Client: Which surface does this nanobody cover? Its target is the global nitrogen regulator from Pseudomonadota.

Target: MPHHHNPNQNRLLAALPPQELESLLSHLQVIHLKAGEQLAEPGECLGHVYFPIDSAISLLYRLESGETAGVAVIGNEGMFSVAQALGGAAMPYWATVETSGHVFQVAADTLDKMSKCMSGLQHTLLLYAQASLTQVAQAVVCGKHHSLLNQFCQHLLLINDKSLSNDFRLTHEAIANMLGVRRETITEVAGELRDQGLIEYSRGHIKVLDRPQLEKLCCECYGVVREEFTRLLGVAQ

Starting nanobody: QVQLVESGGGLVQPGRSLRLSCAASGYTYPGLAMAWYRQAPGKQRELVASIGGIGYTKYADSVKGRFTISRDNGKNTVYLQMNSLKPEDTAVYYCNVVGSDYWGQGTQVTVSS

Here is the predicted structure of the unmutated complex.
Amino acid sequence: MPHHHNPNQNRLLAALPPQELESLLSHLQVIHLKAGEQLAEPGECLGHVYFPIDSAISLLYRLESGETAGVAVIGNEGMFSVAQALGGAAMPYWATVETSGHVFQVAADTLDKMSKCMSGLQHTLLLYAQASLTQVAQAVVCGKHHSLLNQFCQHLLLINDKSLSNDFRLTHEAIANMLGVRRETITEVAGELRDQGLIEYSRGHIKVLDRPQLEKLCCECYGVVREEFTRLLGVAQ
Amino acid sequence: QVQLVESGGGLVQPGRSLRLSCAASGYTYPGLAMAWYRQAPGKQRELVASIGGIGYTKYADSVKGRFTISRDNGKNTVYLQMNSLKPEDTAVYYCNVVGSDYWGQGTQVTVSS
């Protein structure tokens, strides 16, 4: 059994100068997060930060009206919370575990102290912040110009990638909250994809059956974000 | 499961060069932080060189200027170019994923006249 996790299972940690990664190792703790778990409320100062391994974390904004929209999905390419890298301790978003999985946990104060004295860590976190800006900006463009079907397929592809699984715990209501539509509308779109043999779903689980076809139904936005993270964080000299 | 395969070792004369390769499999993404270690008979395993996922490098003082670690763009393969080899470089060279217990089987490098 792979009973030990190594830091390279998170792409940000793998990107660090090796000596800085080694200094951080004694501060990493592996924990399991369950889908639906709330990691942060708006304005909350976090005691810990998380570097996902195969869990996905969603950032969500709730309007005064009660309506919601997704801001970002965070997997092993990143960390929650980027606010720590930028010097702000809090964000105006809810953070919820989208899919169950493991993460590396680090005390927020520890990461803050280390980033101030480790230039490679600081630089890597700034590159992640740049990639995160692209992700958020692309989500705005996608929401304004692309169909719900496109957005649904993109969301499934992101969760598939970030959970490292074709079968993940994800409810139609969670997707609806992220995409800013009614649950019933998500159920209709999901039914279309199921009828085409692209996905299967039952009580809080979705299974991706035909990823190539989901990619064809997806808009360009999935690729734009993936390429930006590769350019900034996955390319060696 | 992650697997590491080293290659490129051999017997060479002092002053010659060798290039070691290490391919890691079992990961979904490129850009692993990887390192070369060596162990001579009766000695402890020691770091030779390491490389981060986006290209940060570190070298042991004993090999600086002679050895160069590099990686294939977009792959989990690293290389160790070993120039101006000396008898004291004789060791089994091991590849490691930094921060893990994953090690290769080792490749022997022997430098002798």

Consultant: It covers the short helices near the target's N terminus and part of the C-terminal tail. Every structure here is modelled, and each effect on binding comes from a computed interface score rather than an experiment. Numbering runs sequentially along each chain, with no antibody scheme. Each round makes swaps in the template, the best binder so far.

Client: Round one swaps I to F at position 51 in CDR2 and Y to D at position 102 in CDR3. I51 grazes target P18, and Y102 target H4 and N6.

Consultant: The variant is far inferior by the score. It has no reliable pose, so contacts cannot show which swap hurts.

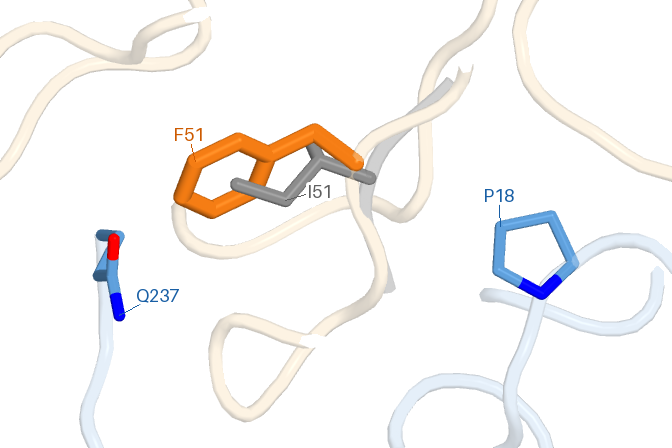
I to F at position 51, with the old side chain gray, the new one orange and target P18 and Q237 blue. In every panel, a dashed line is a polar contact in that particular model; some don't hold up in repeat predictions, and the text doesn't count them.

Client: Round two tries G to S at position 52 and K to Y at position 58, in CDR2. G52 skims target A14, L16 and P18; K58 rests against target Q19.

Consultant: By the score it is about level, so the template stays. S52 hydrogen-bonds to target A15's backbone and meets P18, while Y58 keeps the Q19 contact. An added hydrogen bond need not bring a gain.

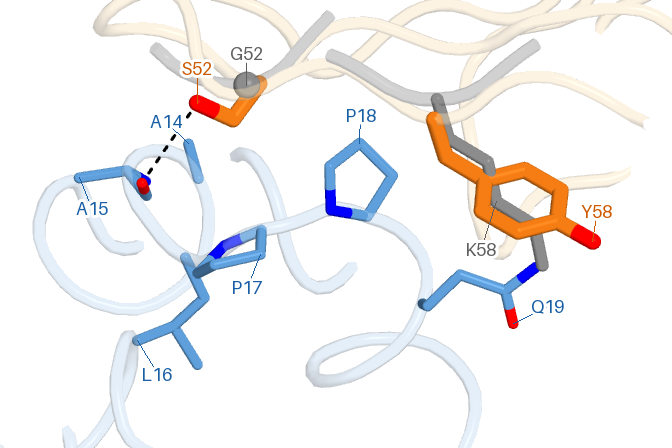
G to S at position 52 and K to Y at position 58, beside target A14 through Q19.

Client: Round three combines G to L at position 31, I to E at position 54, T to I at position 57 and D to E at position 101. G31 brushes target A14, I54 lies against target A15 and L233, and the others lack steady contacts.

Consultant: This set, spanning all three CDRs, scores as far inferior. No dependable pose emerges, and no swap can be singled out.

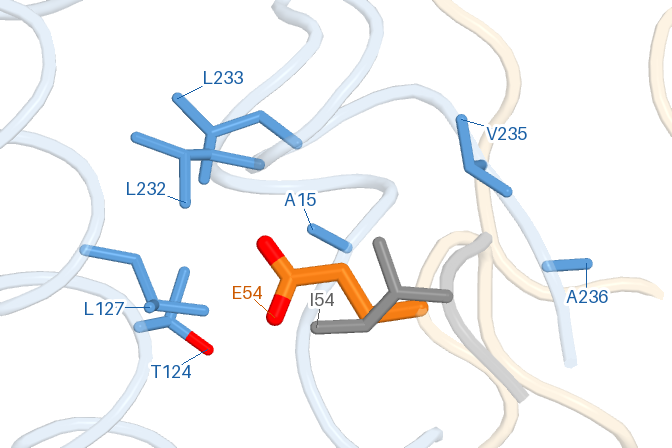
I to E at position 54, overlaid on the template's pose near target A15 and L233.

Client: Round four pairs G to L at position 31, in CDR1 by target A14, with K to N at position 58, against target Q19.

Consultant: The pair is superior by the score and becomes the template. L31 lightly reaches target N8, A14 and L233 through V235, and N58 stays against Q19. Binder Y29 replaces Y27 in hydrogen-bonding to target N6. Leucine may fill spare room, though neither swap is isolated.

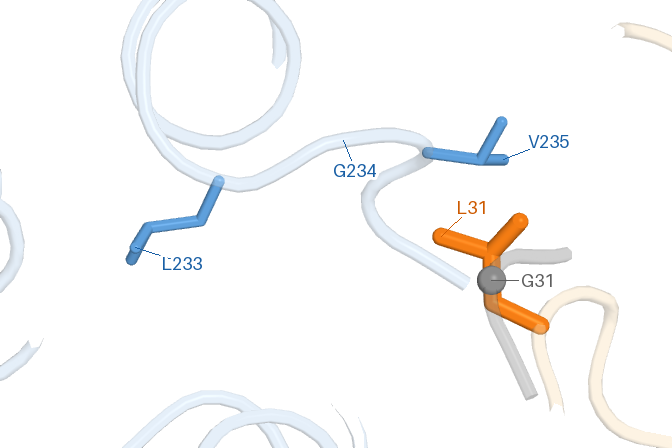
G to L at position 31, near target L233, G234 and V235.

Client: What of round five, L to N at position 32 and G to A at position 52? L32 leans on target N8, and G52 skims target A14, L16 and P18.

Consultant: Far inferior by the score, with no trustworthy pose. Losing a hydrophobic side chain or altering a loop glycine could each unsettle the binder.

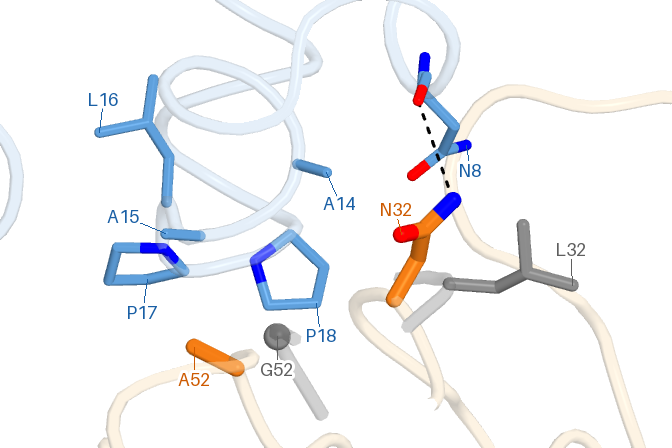
L to N at position 32 and G to A at position 52, near target N8, A14 and P18.

Client: Round six brings A to S at position 33, I to E at position 54, G to R at position 55 and Y to L at position 102. A33's backbone hydrogen-bonds to target N8, I54 meets target A15 and L233, G55 has no steady partner, and Y102 grazes target N6.

Consultant: The score rates this superior, and all four carry forward. S33 keeps the N8 bond and adds target A14, while R55 hydrogen-bonds to target L232's backbone. E54 and L102 only brush target G234 and N6, respectively. Binder L32 gains a backbone bond to N8 as V98 loses one. Arginine's long reach to the tail plausibly helps, but the credit is shared.

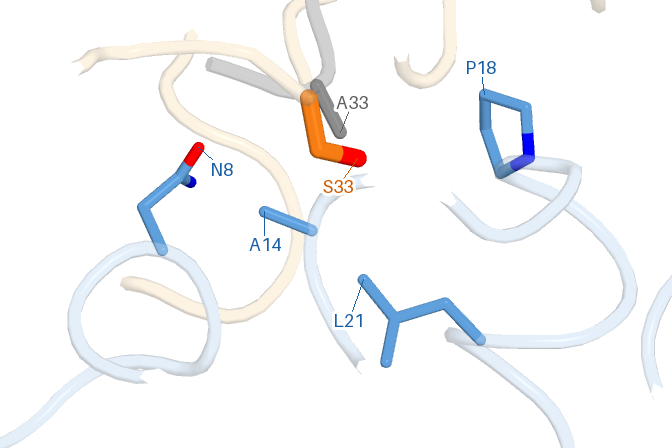
A to S at position 33, near target N8 and A14.

Client: Round seven has S to I at position 33, S to D at position 50, G to Q at position 52 and R to E at position 55. On the target, S33 contacts N8 and A14, S50 meets P18, G52 skims that same stretch, and R55 bonds to L232.

Consultant: The result is far inferior by the score and cannot be placed reliably. Larger side chains may crowd target P18, and glutamate cannot donate arginine's hydrogen bond.

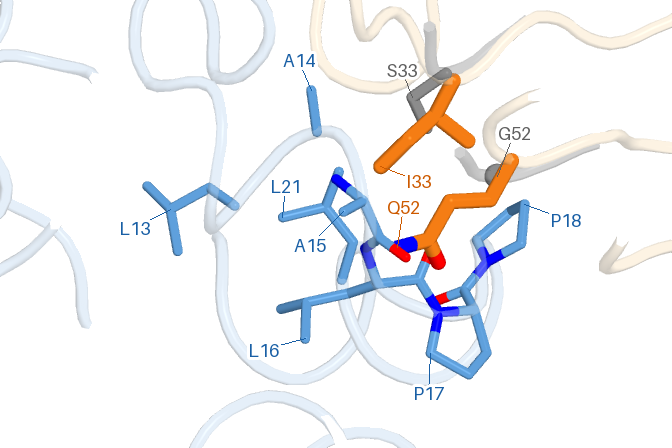
S to I at position 33 and G to Q at position 52, overlaid on the template's pose near target A14 and P18.

Client: Round eight swaps Y to L at position 29 and Y to W at position 56. Y29 bonds to target N6 and touches N8 and Q9; Y56 covers target L16, P17 and G120.

Consultant: By the score it is far inferior, and its pose is uncertain. Leucine lacks tyrosine's ring and hydroxyl, and tryptophan is bulkier; either could spoil the fit.

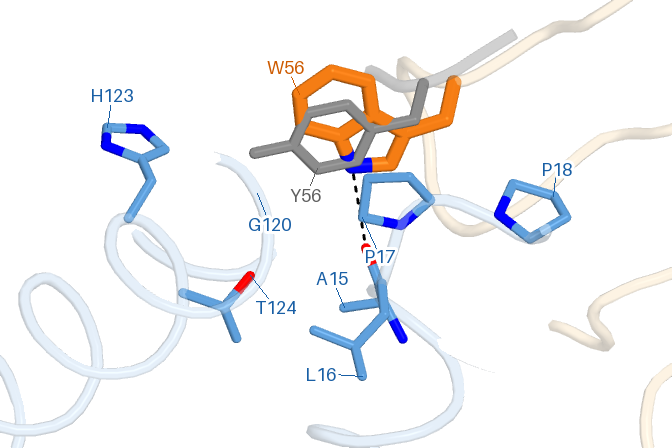
Y to W at position 56, near target L16, P17 and G120.

Client: Round nine takes L to Y at position 31, E to H at position 54, R to Y at position 55 and V to N at position 98. Their respective target partners are N8, G234 (faintly), L232 and E22.

Consultant: That combination scores as far inferior, without a credible pose. Losing arginine's bond or valine's nonpolar surface might contribute.

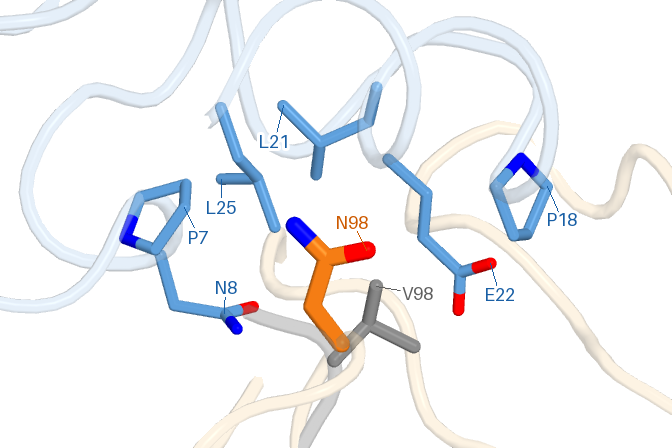
V to N at position 98, overlaid on the template's pose near target L21 and E22.

Client: Round ten tries L to V at position 32 and N to D at position 58. L32 contacts target N8 and A14, and N58 now hydrogen-bonds to target Q19.

Consultant: It is inferior by the score. V32 keeps leucine's contacts, but D58 scarcely reaches Q19, and binder R55, Y56 and V98 lose target L232, G120 and E22, respectively. Such scattered losses suggest the binder shifts.

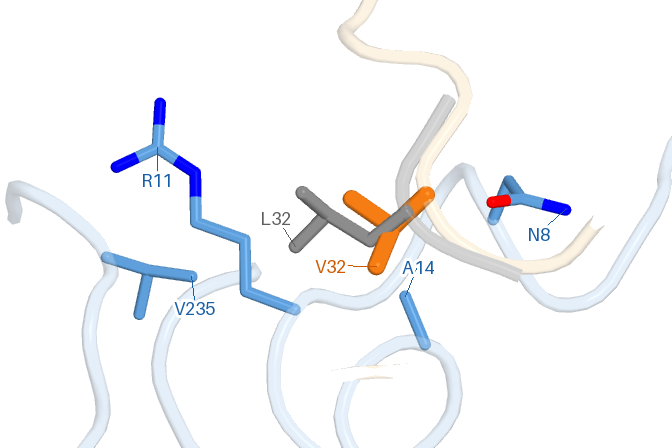
L to V at position 32, near target N8 and A14.

Client: Round eleven couples N to D at position 58, the partner of target Q19, with D to E at position 101, which has no steady contact.

Consultant: Superior by the score, this becomes the template. D58 hydrogen-bonds to Q19, whose amide suits a carboxylate, while E101 still lacks a partner. At target N6, binder V98 gains a backbone bond, Y29 loses its bond and S100 loosens. These contacts do not clearly explain the gain, but the result casts suspicion on round ten's valine.

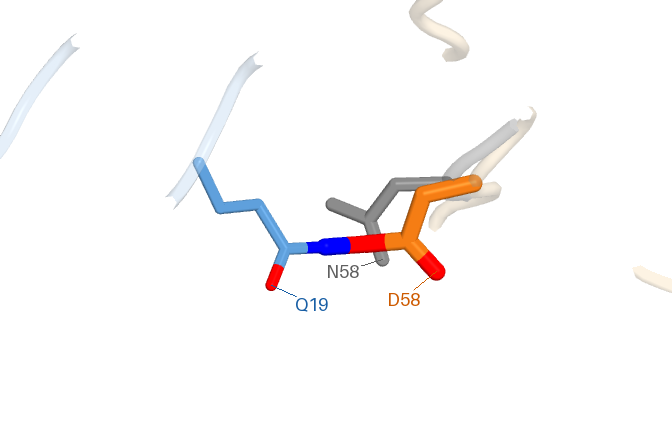
N to D at position 58, beside target Q19.

Client: Round twelve makes Y to F at position 29, S to Y at position 33, G to A at position 99 and S to F at position 100. On the target, Y29 meets N8 and Q9, S33 meets N8 and A14, G99 skims N6, P7, E22 and L25, and S100 grazes N6.

Consultant: The score puts it as far inferior. No reliable pose results, perhaps because rings replacing serines need too much room.

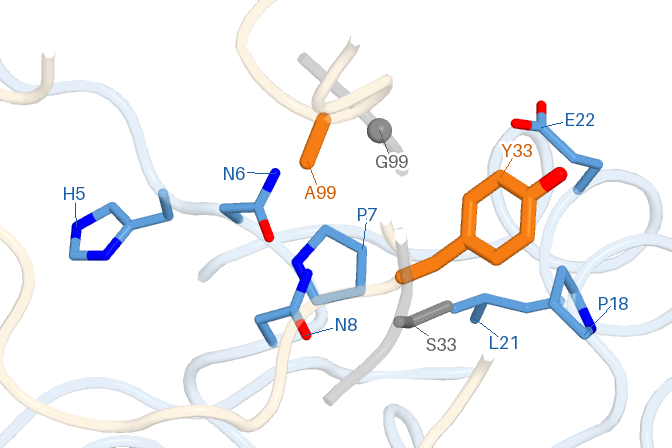
S to Y at position 33 and G to A at position 99, overlaid on the template's pose near target N8, P18 and E22.

Client: Round thirteen uses G to A at position 52 and E to V at position 54. G52 brushes target A14 through L16 and P18; E54 rests on target G234.

Consultant: This is far inferior by the score. A52 presses on P18 and V54 retains G234, so contacts offer little explanation. Serine is tolerated at 52 in round two, which argues against size alone.

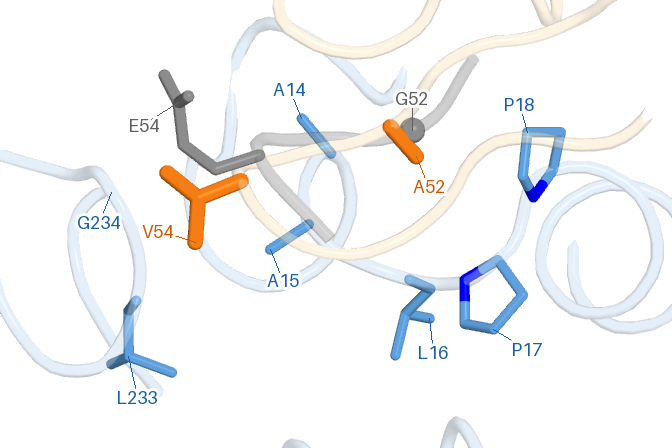
G to A at position 52 and E to V at position 54, near target P18 and G234.

Client: Round fourteen swaps P to V at position 30 and S to L at position 50. P30 grazes target N8, and S50 sits against target P18.

Consultant: The pair scores as far inferior and lacks a convincing pose. Proline may shape CDR1, or leucine may crowd P18.

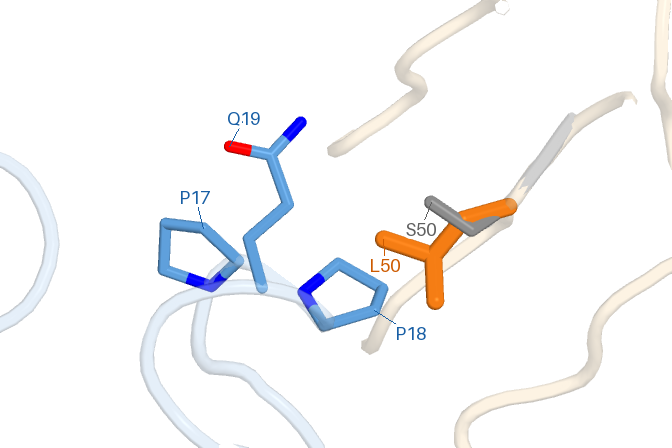
S to L at position 50, overlaid on the template's pose near target P17, P18 and Q19.

Client: Which design is best overall?

Consultant: Round eleven's, far superior to the start by the score. It carries L31, S33, E54, R55, D58, E101 and L102.

Final nanobody: QVQLVESGGGLVQPGRSLRLSCAASGYTYPLLSMAWYRQAPGKQRELVASIGGERYTDYADSVKGRFTISRDNGKNTVYLQMNSLKPEDTAVYYCNVVGSELWGQGTQVTVSS

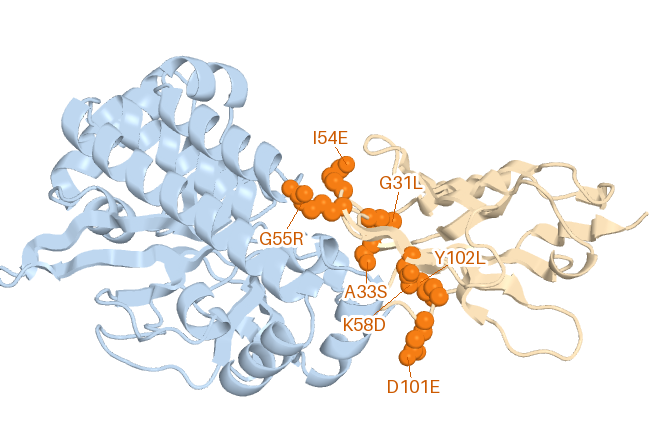
The final complex, target pale blue and binder pale orange, with side chains that differ from the start as orange spheres.

Client: What does this target want from a binder?

Consultant: The predictions favor backbone hydrogen bonds from binder 32 and 33 to target N8, 53 to A14, and 98 to N6. Around these, they favor tyrosines at 29 and 56, leucines at 31 and 32, and valine at 98 for packing. At the edges, they favor a long donor at 55 for target L232's backbone and an acceptor at 58 for target Q19.

They disfavor bulk at binder 33 and 50, near target A14 and P18, and alanine or glutamine at 52. Because swaps always come in groups, each single-position preference remains an inference.